# Side chains at the interface of a HicB antitoxin minibinder

The starting design is a helical minibinder of 93 residues that rests three of its helices against a type II toxin-antitoxin system HicB family antitoxin from Thermus. All structures and outcomes here are computed, and none has been checked by experiment.

Target sequence: MRVLRFDGSQKRRVYETPMGDGWVQEWPTGRCRAWWEGPGGEREDLGDFPSLEEAYEALEEAFIRRVVEAGLDEEEDDPQSLADPF

Starting design: GPSKRELLERSRAIVRAFREALRSPEGFREYDRFERQSPELRRSLRAFDQALKDFRQAARAGASAGELAARFQAVVERNRARQEVLERLVAAQ

The two are predicted to dock like this:
């Protein structure tokens, strides 16, 4: 889905996944900006790109990285400090 | 031999297939569970990620056709290795 903005740019959701959404915004000049919106609402800016193709590659690399990190960001030990007898 | 443009397009197709396998919440949860349980799967995924980055960086840097073909073959091999690890994990369930 595309959303036309006041500056003539178009914004669209390229990725829709359980790990969040990948977005691109494209200006009439061809300049693009890409970012990820995580499932908790956090935003990760991926930067600006001179073409849509490069913005898509950045989203693909961010997607793979987020899959990798999902296996690392889970709890390693339970946080039993709250239930610690002392 | 295949052009830079063709190899880049093939690399995107590989990522698209991987993304498609994870599109559903059920598919993602299963993969995430295996990834948390298996250092081998995590290592294979990192190796695939690195091979893809190396290939794309070489393409942007104007590497020779021979180097690009070799780096793309590494992408294919690392993706296959990752798939094989996953298949073993699935079969063990």

Most of the site lies along a target helix with an acidic stretch (E53, E57, E60, E61) followed by a largely nonpolar one (F63, I64, V67, V68, A70, G71). Binder helix 1 runs along both, placing R12 by the glutamates and V15, F18 and L22 toward the nonpolar surface. Helix 2 reaches the target's P18–M19 loop and the region around G71, while helix 3 runs back toward the acidic stretch.

Each mutant is made from, and compared with, the working design, meaning the best sequence up to that point.

## Helix 3 and the target loop

Binder R56 lies against target E57 and forms salt bridges with E60 and E61. The mutation R56→Y is computed to be strongly unfavorable. No reliable bound arrangement emerges for the mutant, probably because a neutral ring cannot replace arginine's charged hydrogen bonds to the glutamates.

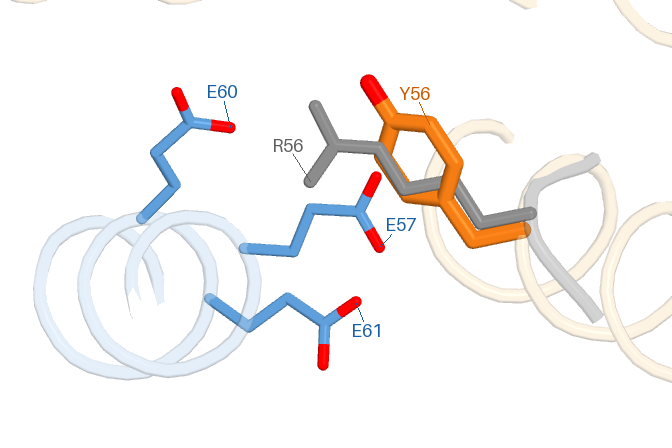
R56→Y laid onto the earlier pose, with the old side chain in gray, the new one in orange and target E57, E60 and E61 in blue. In every panel, a dashed line is a polar contact in that particular model; the description keeps to bonds found in a majority of the models.

On binder helix 2, F28 rests on the target's loop residues P18 and M19. With F28→N, predicted affinity is much lower, and the binder's placement becomes uncertain. Proline and methionine offer a nonpolar surface that an aromatic ring likely covers far better than a small amide.

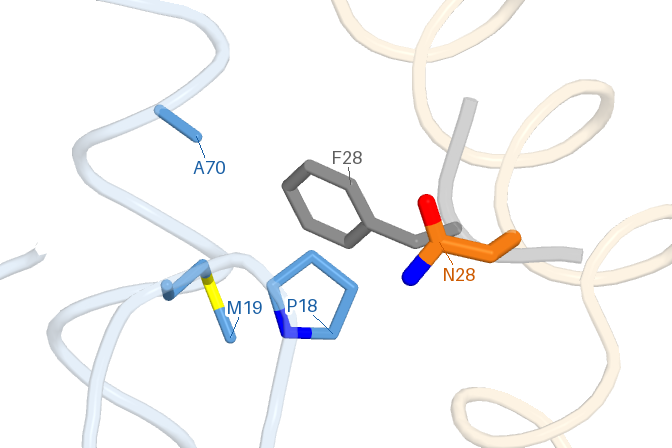
F28→N superimposed on the earlier pose, beside target P18, M19 and A70.

The mutation D49→M replaces a helix 3 aspartate that touches target I64. This mutant is expected to be a weaker binder. Methionine would seem a reasonable partner for isoleucine, and without a dependable model of the complex there are no contacts to explain the loss.

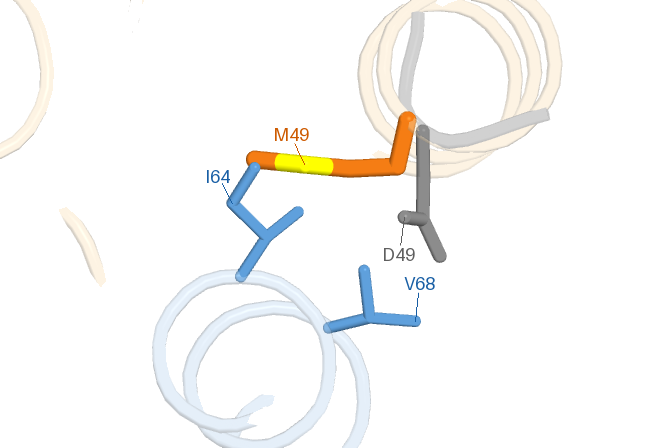
D49→M laid onto the earlier pose, near target I64 and V68.

## Helix 2 and the end of the target helix

Binder D32 only grazes target A70 and G71. The mutation D32→R is predicted to boost binding greatly, and it enters the working design. The arginine lies against target A70 and forms a salt bridge with E74, while binder F28 also gains contact with A70. The benefit plausibly comes from both longer reach and a charge that complements this acidic target.

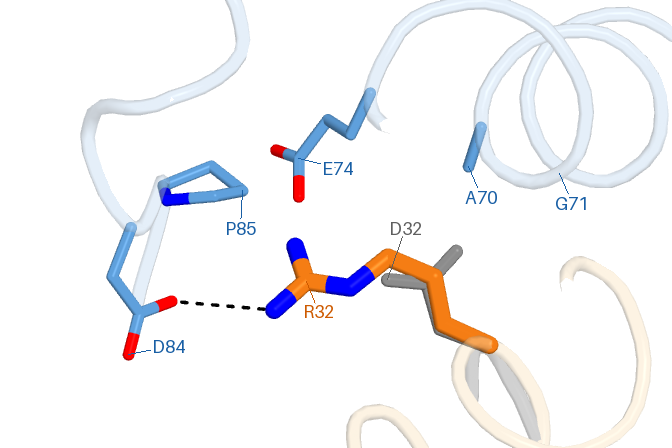
D32→R with target A70, G71, E74, D84 and P85.

One turn along, binder E35 now contacts target V67 and G71. Predicted affinity is lower for E35→I. Isoleucine touches the same residues, although the distant salt bridge between binder R56 and target E61 is lost. The local contacts do not explain the result; one possibility is that a side chain branched at its β-carbon sits poorly in this helix.

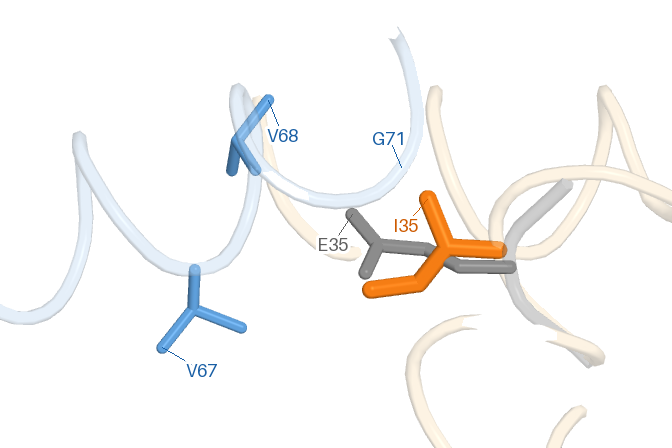
E35→I facing target V67, V68 and G71.

## The acidic stretch and its nonpolar neighbors

In the working design, binder R56 bridges target E60 and E61, and it both touches E57 and hydrogen-bonds to its backbone. The R56→M mutant is expected to be a much weaker binder and cannot be placed reliably. Methionine keeps a long, flexible chain, which suggests that the important part of arginine here is its charged tip.

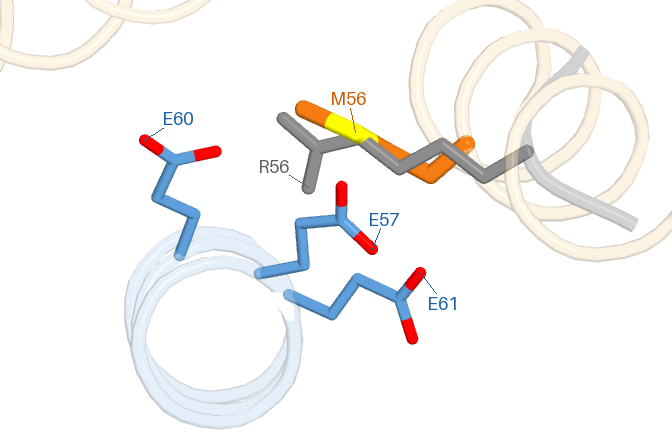
R56→M among target E57, E60 and E61.

From helix 1, binder F18 nestles against target F63, I64 and V67. The mutation F18→R is predicted to diminish binding sharply, leaving no well-defined complex. An arginine in this spot would probably have to shed water from its charge while receiving mostly hydrocarbon contacts in return.

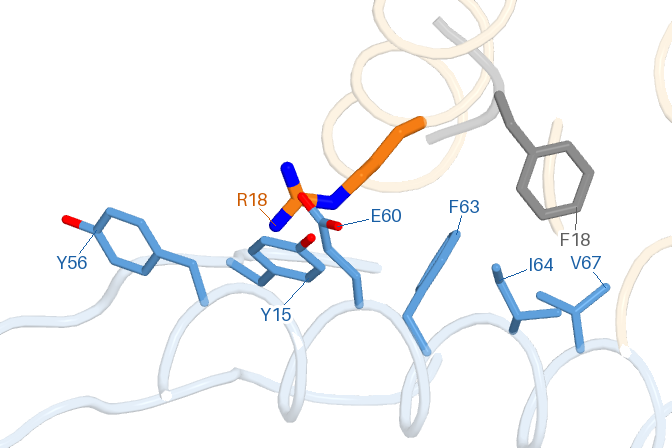
F18→R overlaid on the earlier pose, with target residues including F63, I64 and V67.

Earlier on the same helix, binder R12 forms a salt bridge with target E53 and leans on E60. For R12→N, predicted affinity is far lower, and the modelled orientation cannot be trusted. Asparagine is presumably too short, as well as lacking the charge, to engage these glutamates.

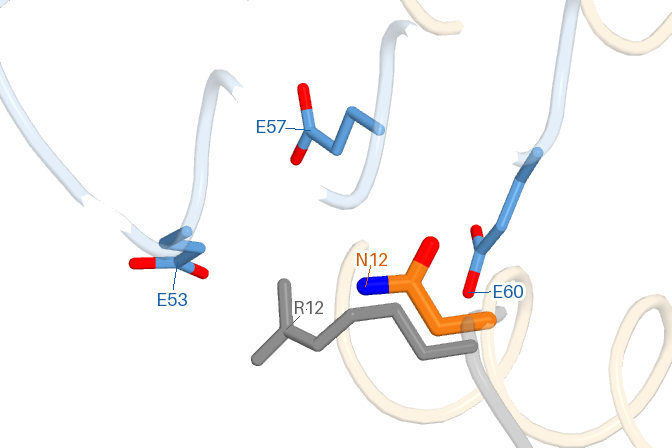
R12→N near target E53, E57 and E60.

The mutation R12→D reverses the charge of that same partner of target E53 and E60. It is computed to be highly unfavorable. Again no clear binding mode appears, as might be expected when a carboxylate faces a cluster of like charges.

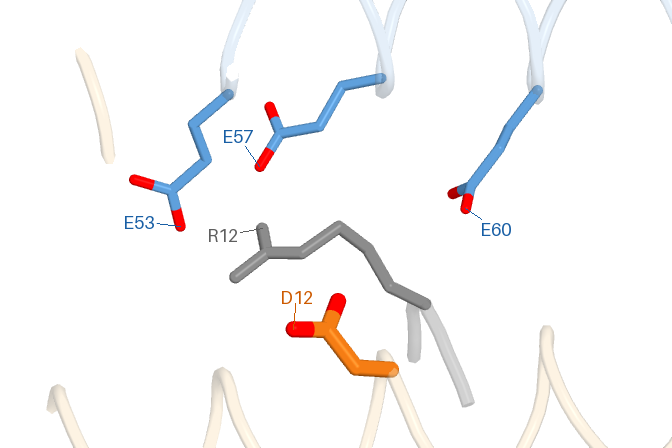
R12→D near target E53, E57 and E60.

## Helix 3 along the target helix

Binder D49, whose contact is still target I64, is replaced with an aromatic residue in D49→Y. Predicted affinity is higher, and Y49 joins R32 in the working design. The tyrosine spreads across target E61, I64, R65 and V68. Elsewhere, binder K53 gains contact with target E61, while binder F28 loses target A70. A broad ring with a polar tip likely suits this border between nonpolar and charged surface.

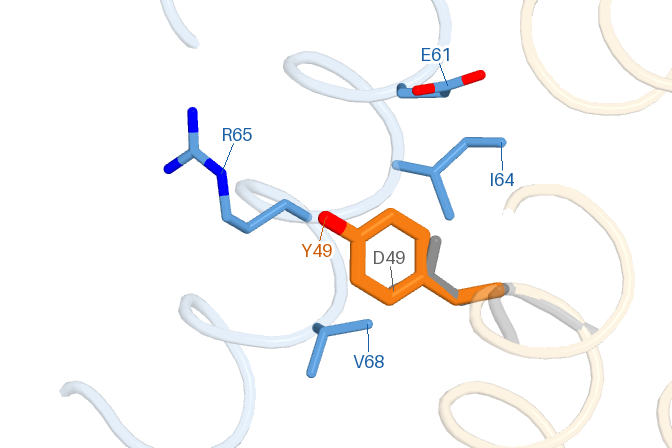
D49→Y with target E61, I64, R65 and V68.

The mutation R56→K keeps the positive charge of the residue that touches target E57 and pairs with E60 and E61. It is predicted to diminish binding greatly. Lysine retains only the bridge to E60. Binder Y31 and E35 lose target V67, and binder K53 loses target E61, although new salt bridges link binder R12 to target E53 and binder R42 to target E75. Charge alone thus seems insufficient: arginine's wide guanidinium group can span neighboring carboxylates in a way that tyrosine, methionine and lysine apparently cannot.

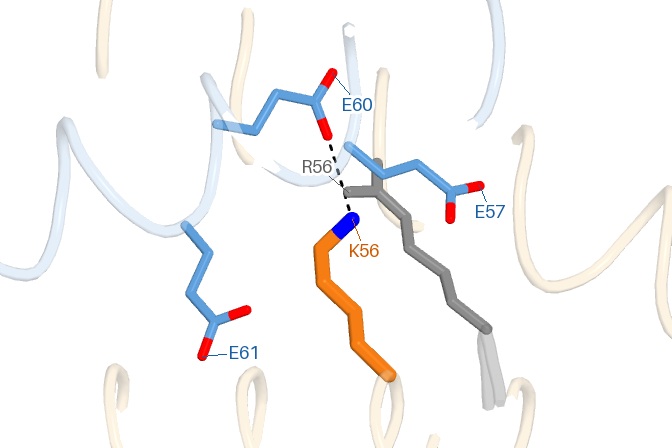
R56→K among target E57, E60 and E61.

A turn farther on, binder R60 makes a salt bridge with target E57. The R60→E mutant is expected to be a far weaker binder. Its position on the target is unresolved, most likely because an attraction has become a repulsion.

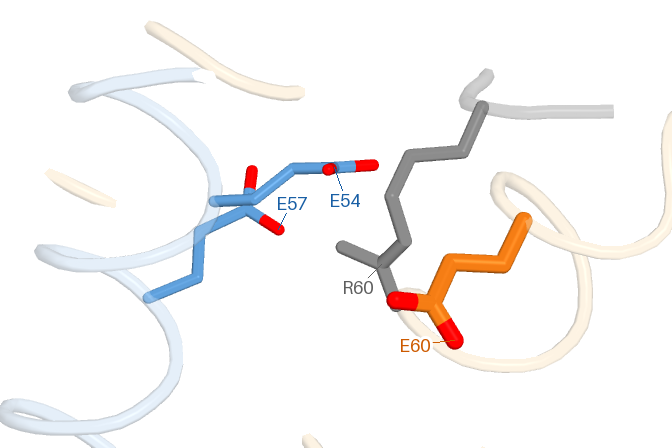
R60→E opposite target E54 and E57.

## Around the middle of the site

The mutation F18→R is now made in the design carrying Y49, where binder F18 still sits against target F63, I64 and V67. Predicted affinity is again much lower, with no credible bound structure. The added contacts on helix 3 evidently do not offset a charge in the nonpolar center.

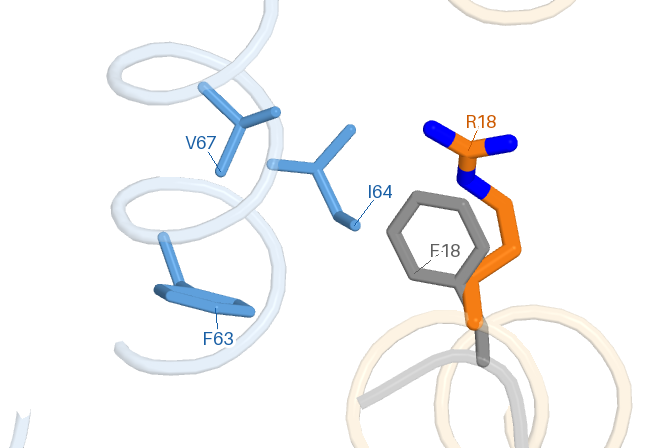
F18→R with target F63, I64 and V67.

Binder Y49 covers target E61, I64, R65 and V68. Exchanging it in Y49→K is computed to be very unfavorable, and the complex can no longer be modelled with assurance. Lysine could in principle pair with target E61, but it would also lie near the positive R65. Together with the methionine mutant, this suggests that a flexible chain serves less well here than a flat ring.

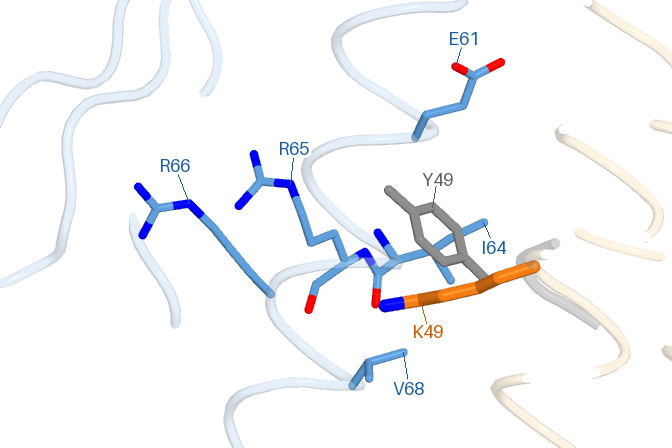
Y49→K laid onto the earlier pose, with target E61, I64, R65, R66 and V68.

Binder L22 meets target F63 and V67, and L22→Q puts a polar side chain in its place. The mutation is predicted to diminish binding. Glutamine hardly reaches either residue, binder Y31 loses target V67, and binder R32 loses target A70. A new salt bridge from binder R42 to target E75 appears not to make up for the looser nonpolar packing.

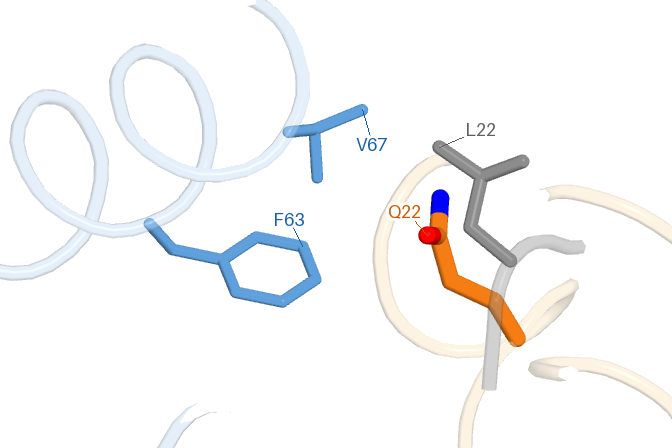
L22→Q beside target F63 and V67.

## The flanks and ends of the target helix

In the current working design, binder R12 touches target E60 but has no modelled salt bridge. In this setting, R12→N gives much lower predicted affinity. Asparagine only brushes target E57 and E60; binder K53 loses target E61, and binder R46 gains target L72. Arginine may therefore contribute through its reach and its general attraction to the acidic stretch, even without a specific ion pair.

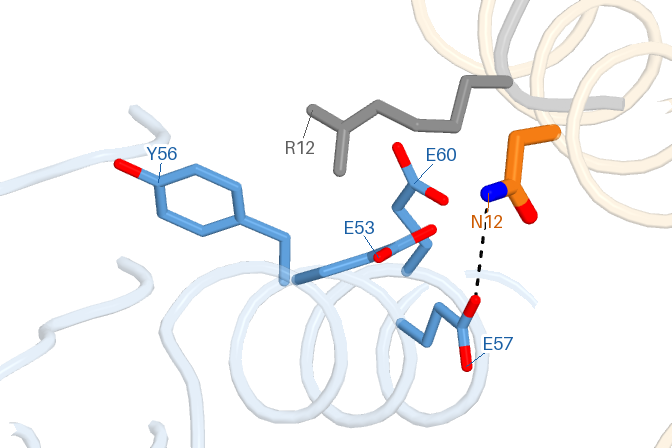
R12→N with target E53, Y56, E57 and E60.

On helix 3, binder L45 fits against target V67 and V68. The L45→F mutant is expected to be a much weaker binder. Phenylalanine keeps those contacts and adds target I64, but binder E35 loses target V67 and binder K53 loses target E61. The bulkier ring may wedge the surfaces apart, so that a local gain costs fit elsewhere.

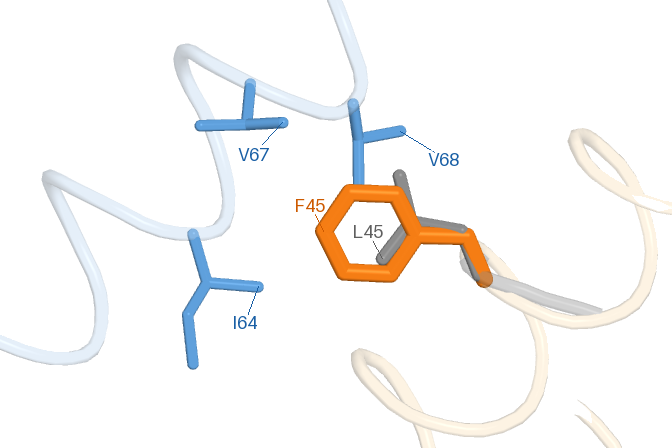
L45→F near target I64, V67 and V68, with the old binder laid onto the new pose.

The mutation E35→L alters the helix 2 glutamate that lies over target V67 and G71. It is computed to be favorable and is carried into the working design. Leucine keeps the same partners, while binder F28 regains target A70 and binder R36 hydrogen-bonds to the A70 backbone. Since isoleucine is equally nonpolar, shape is the likely distinction: leucine branches farther from the backbone and is more at home in a helix. The two mutations were made in different working designs, however, so the comparison is imperfect.

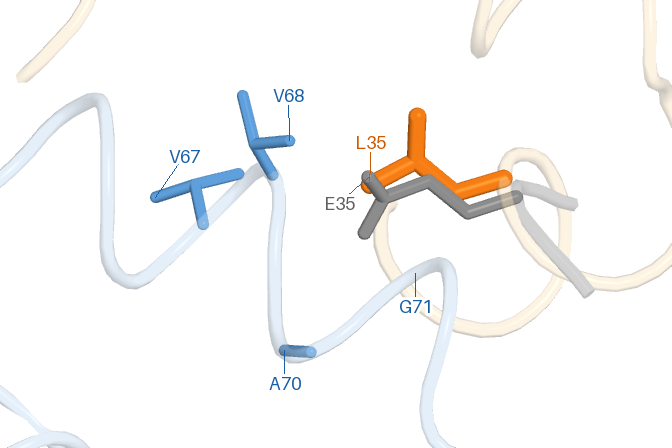
E35→L facing target V67, V68, A70 and G71.

Near the beginning of helix 1, binder L8 makes only glancing contact with target E57. With L8→P, predicted affinity is essentially unchanged, and the working design keeps leucine. Proline skims target E53 and E57, and binder R12 gains salt bridges to both. Proline usually strains a helix, but this peripheral position may tolerate it, or the new ion pairs may offset the cost.

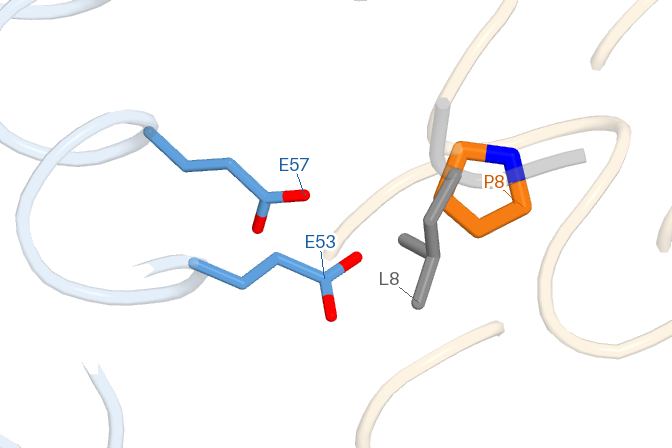
L8→P near target E53 and E57.

## The interface as a whole

The best design of the series carries D32→R, D49→Y and E35→L. Its interface is modelled with confidence, and its predicted affinity is much higher than that of the starting design.

Final design: GPSKRELLERSRAIVRAFREALRSPEGFREYRRFLRQSPELRRSLRAFYQALKDFRQAARAGASAGELAARFQAVVERNRARQEVLERLVAAQ

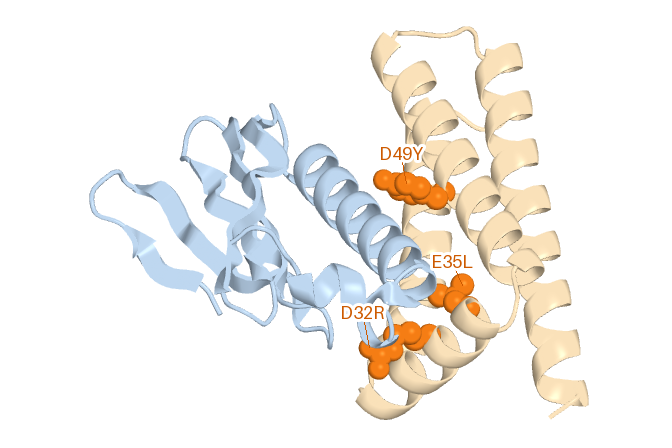
The whole final complex, with the target in pale blue, the binder in pale orange and the side chains that differ from the start as orange spheres.

The predictions favor a binder that matches each half of the target helix. Opposite the acidic stretch, they favor arginine at binder positions 12, 56 and 60. R56, which spans target E60 and E61, is not adequately replaced even by lysine. Opposite target F63, I64, V67 and V68, they favor well-fitting nonpolar side chains, namely binder F18, L22, L35 and L45, with binder F28 covering the nearby target loop. At the margins, they favor tyrosine at binder position 49, lying across target E61, I64 and R65, and arginine at position 32. That arginine still rests on target A70 in the final model, although its salt bridge to E74 is no longer present.

The computed results argue against acidic residues at binder positions 12 and 60, loss of arginine at 12 or 56, and polar or charged replacements at 18, 22 and 28. They also disfavor methionine or lysine at 49, isoleucine at 35 and phenylalanine at 45, which suggests that this target selects for the shape of a side chain as well as its polarity.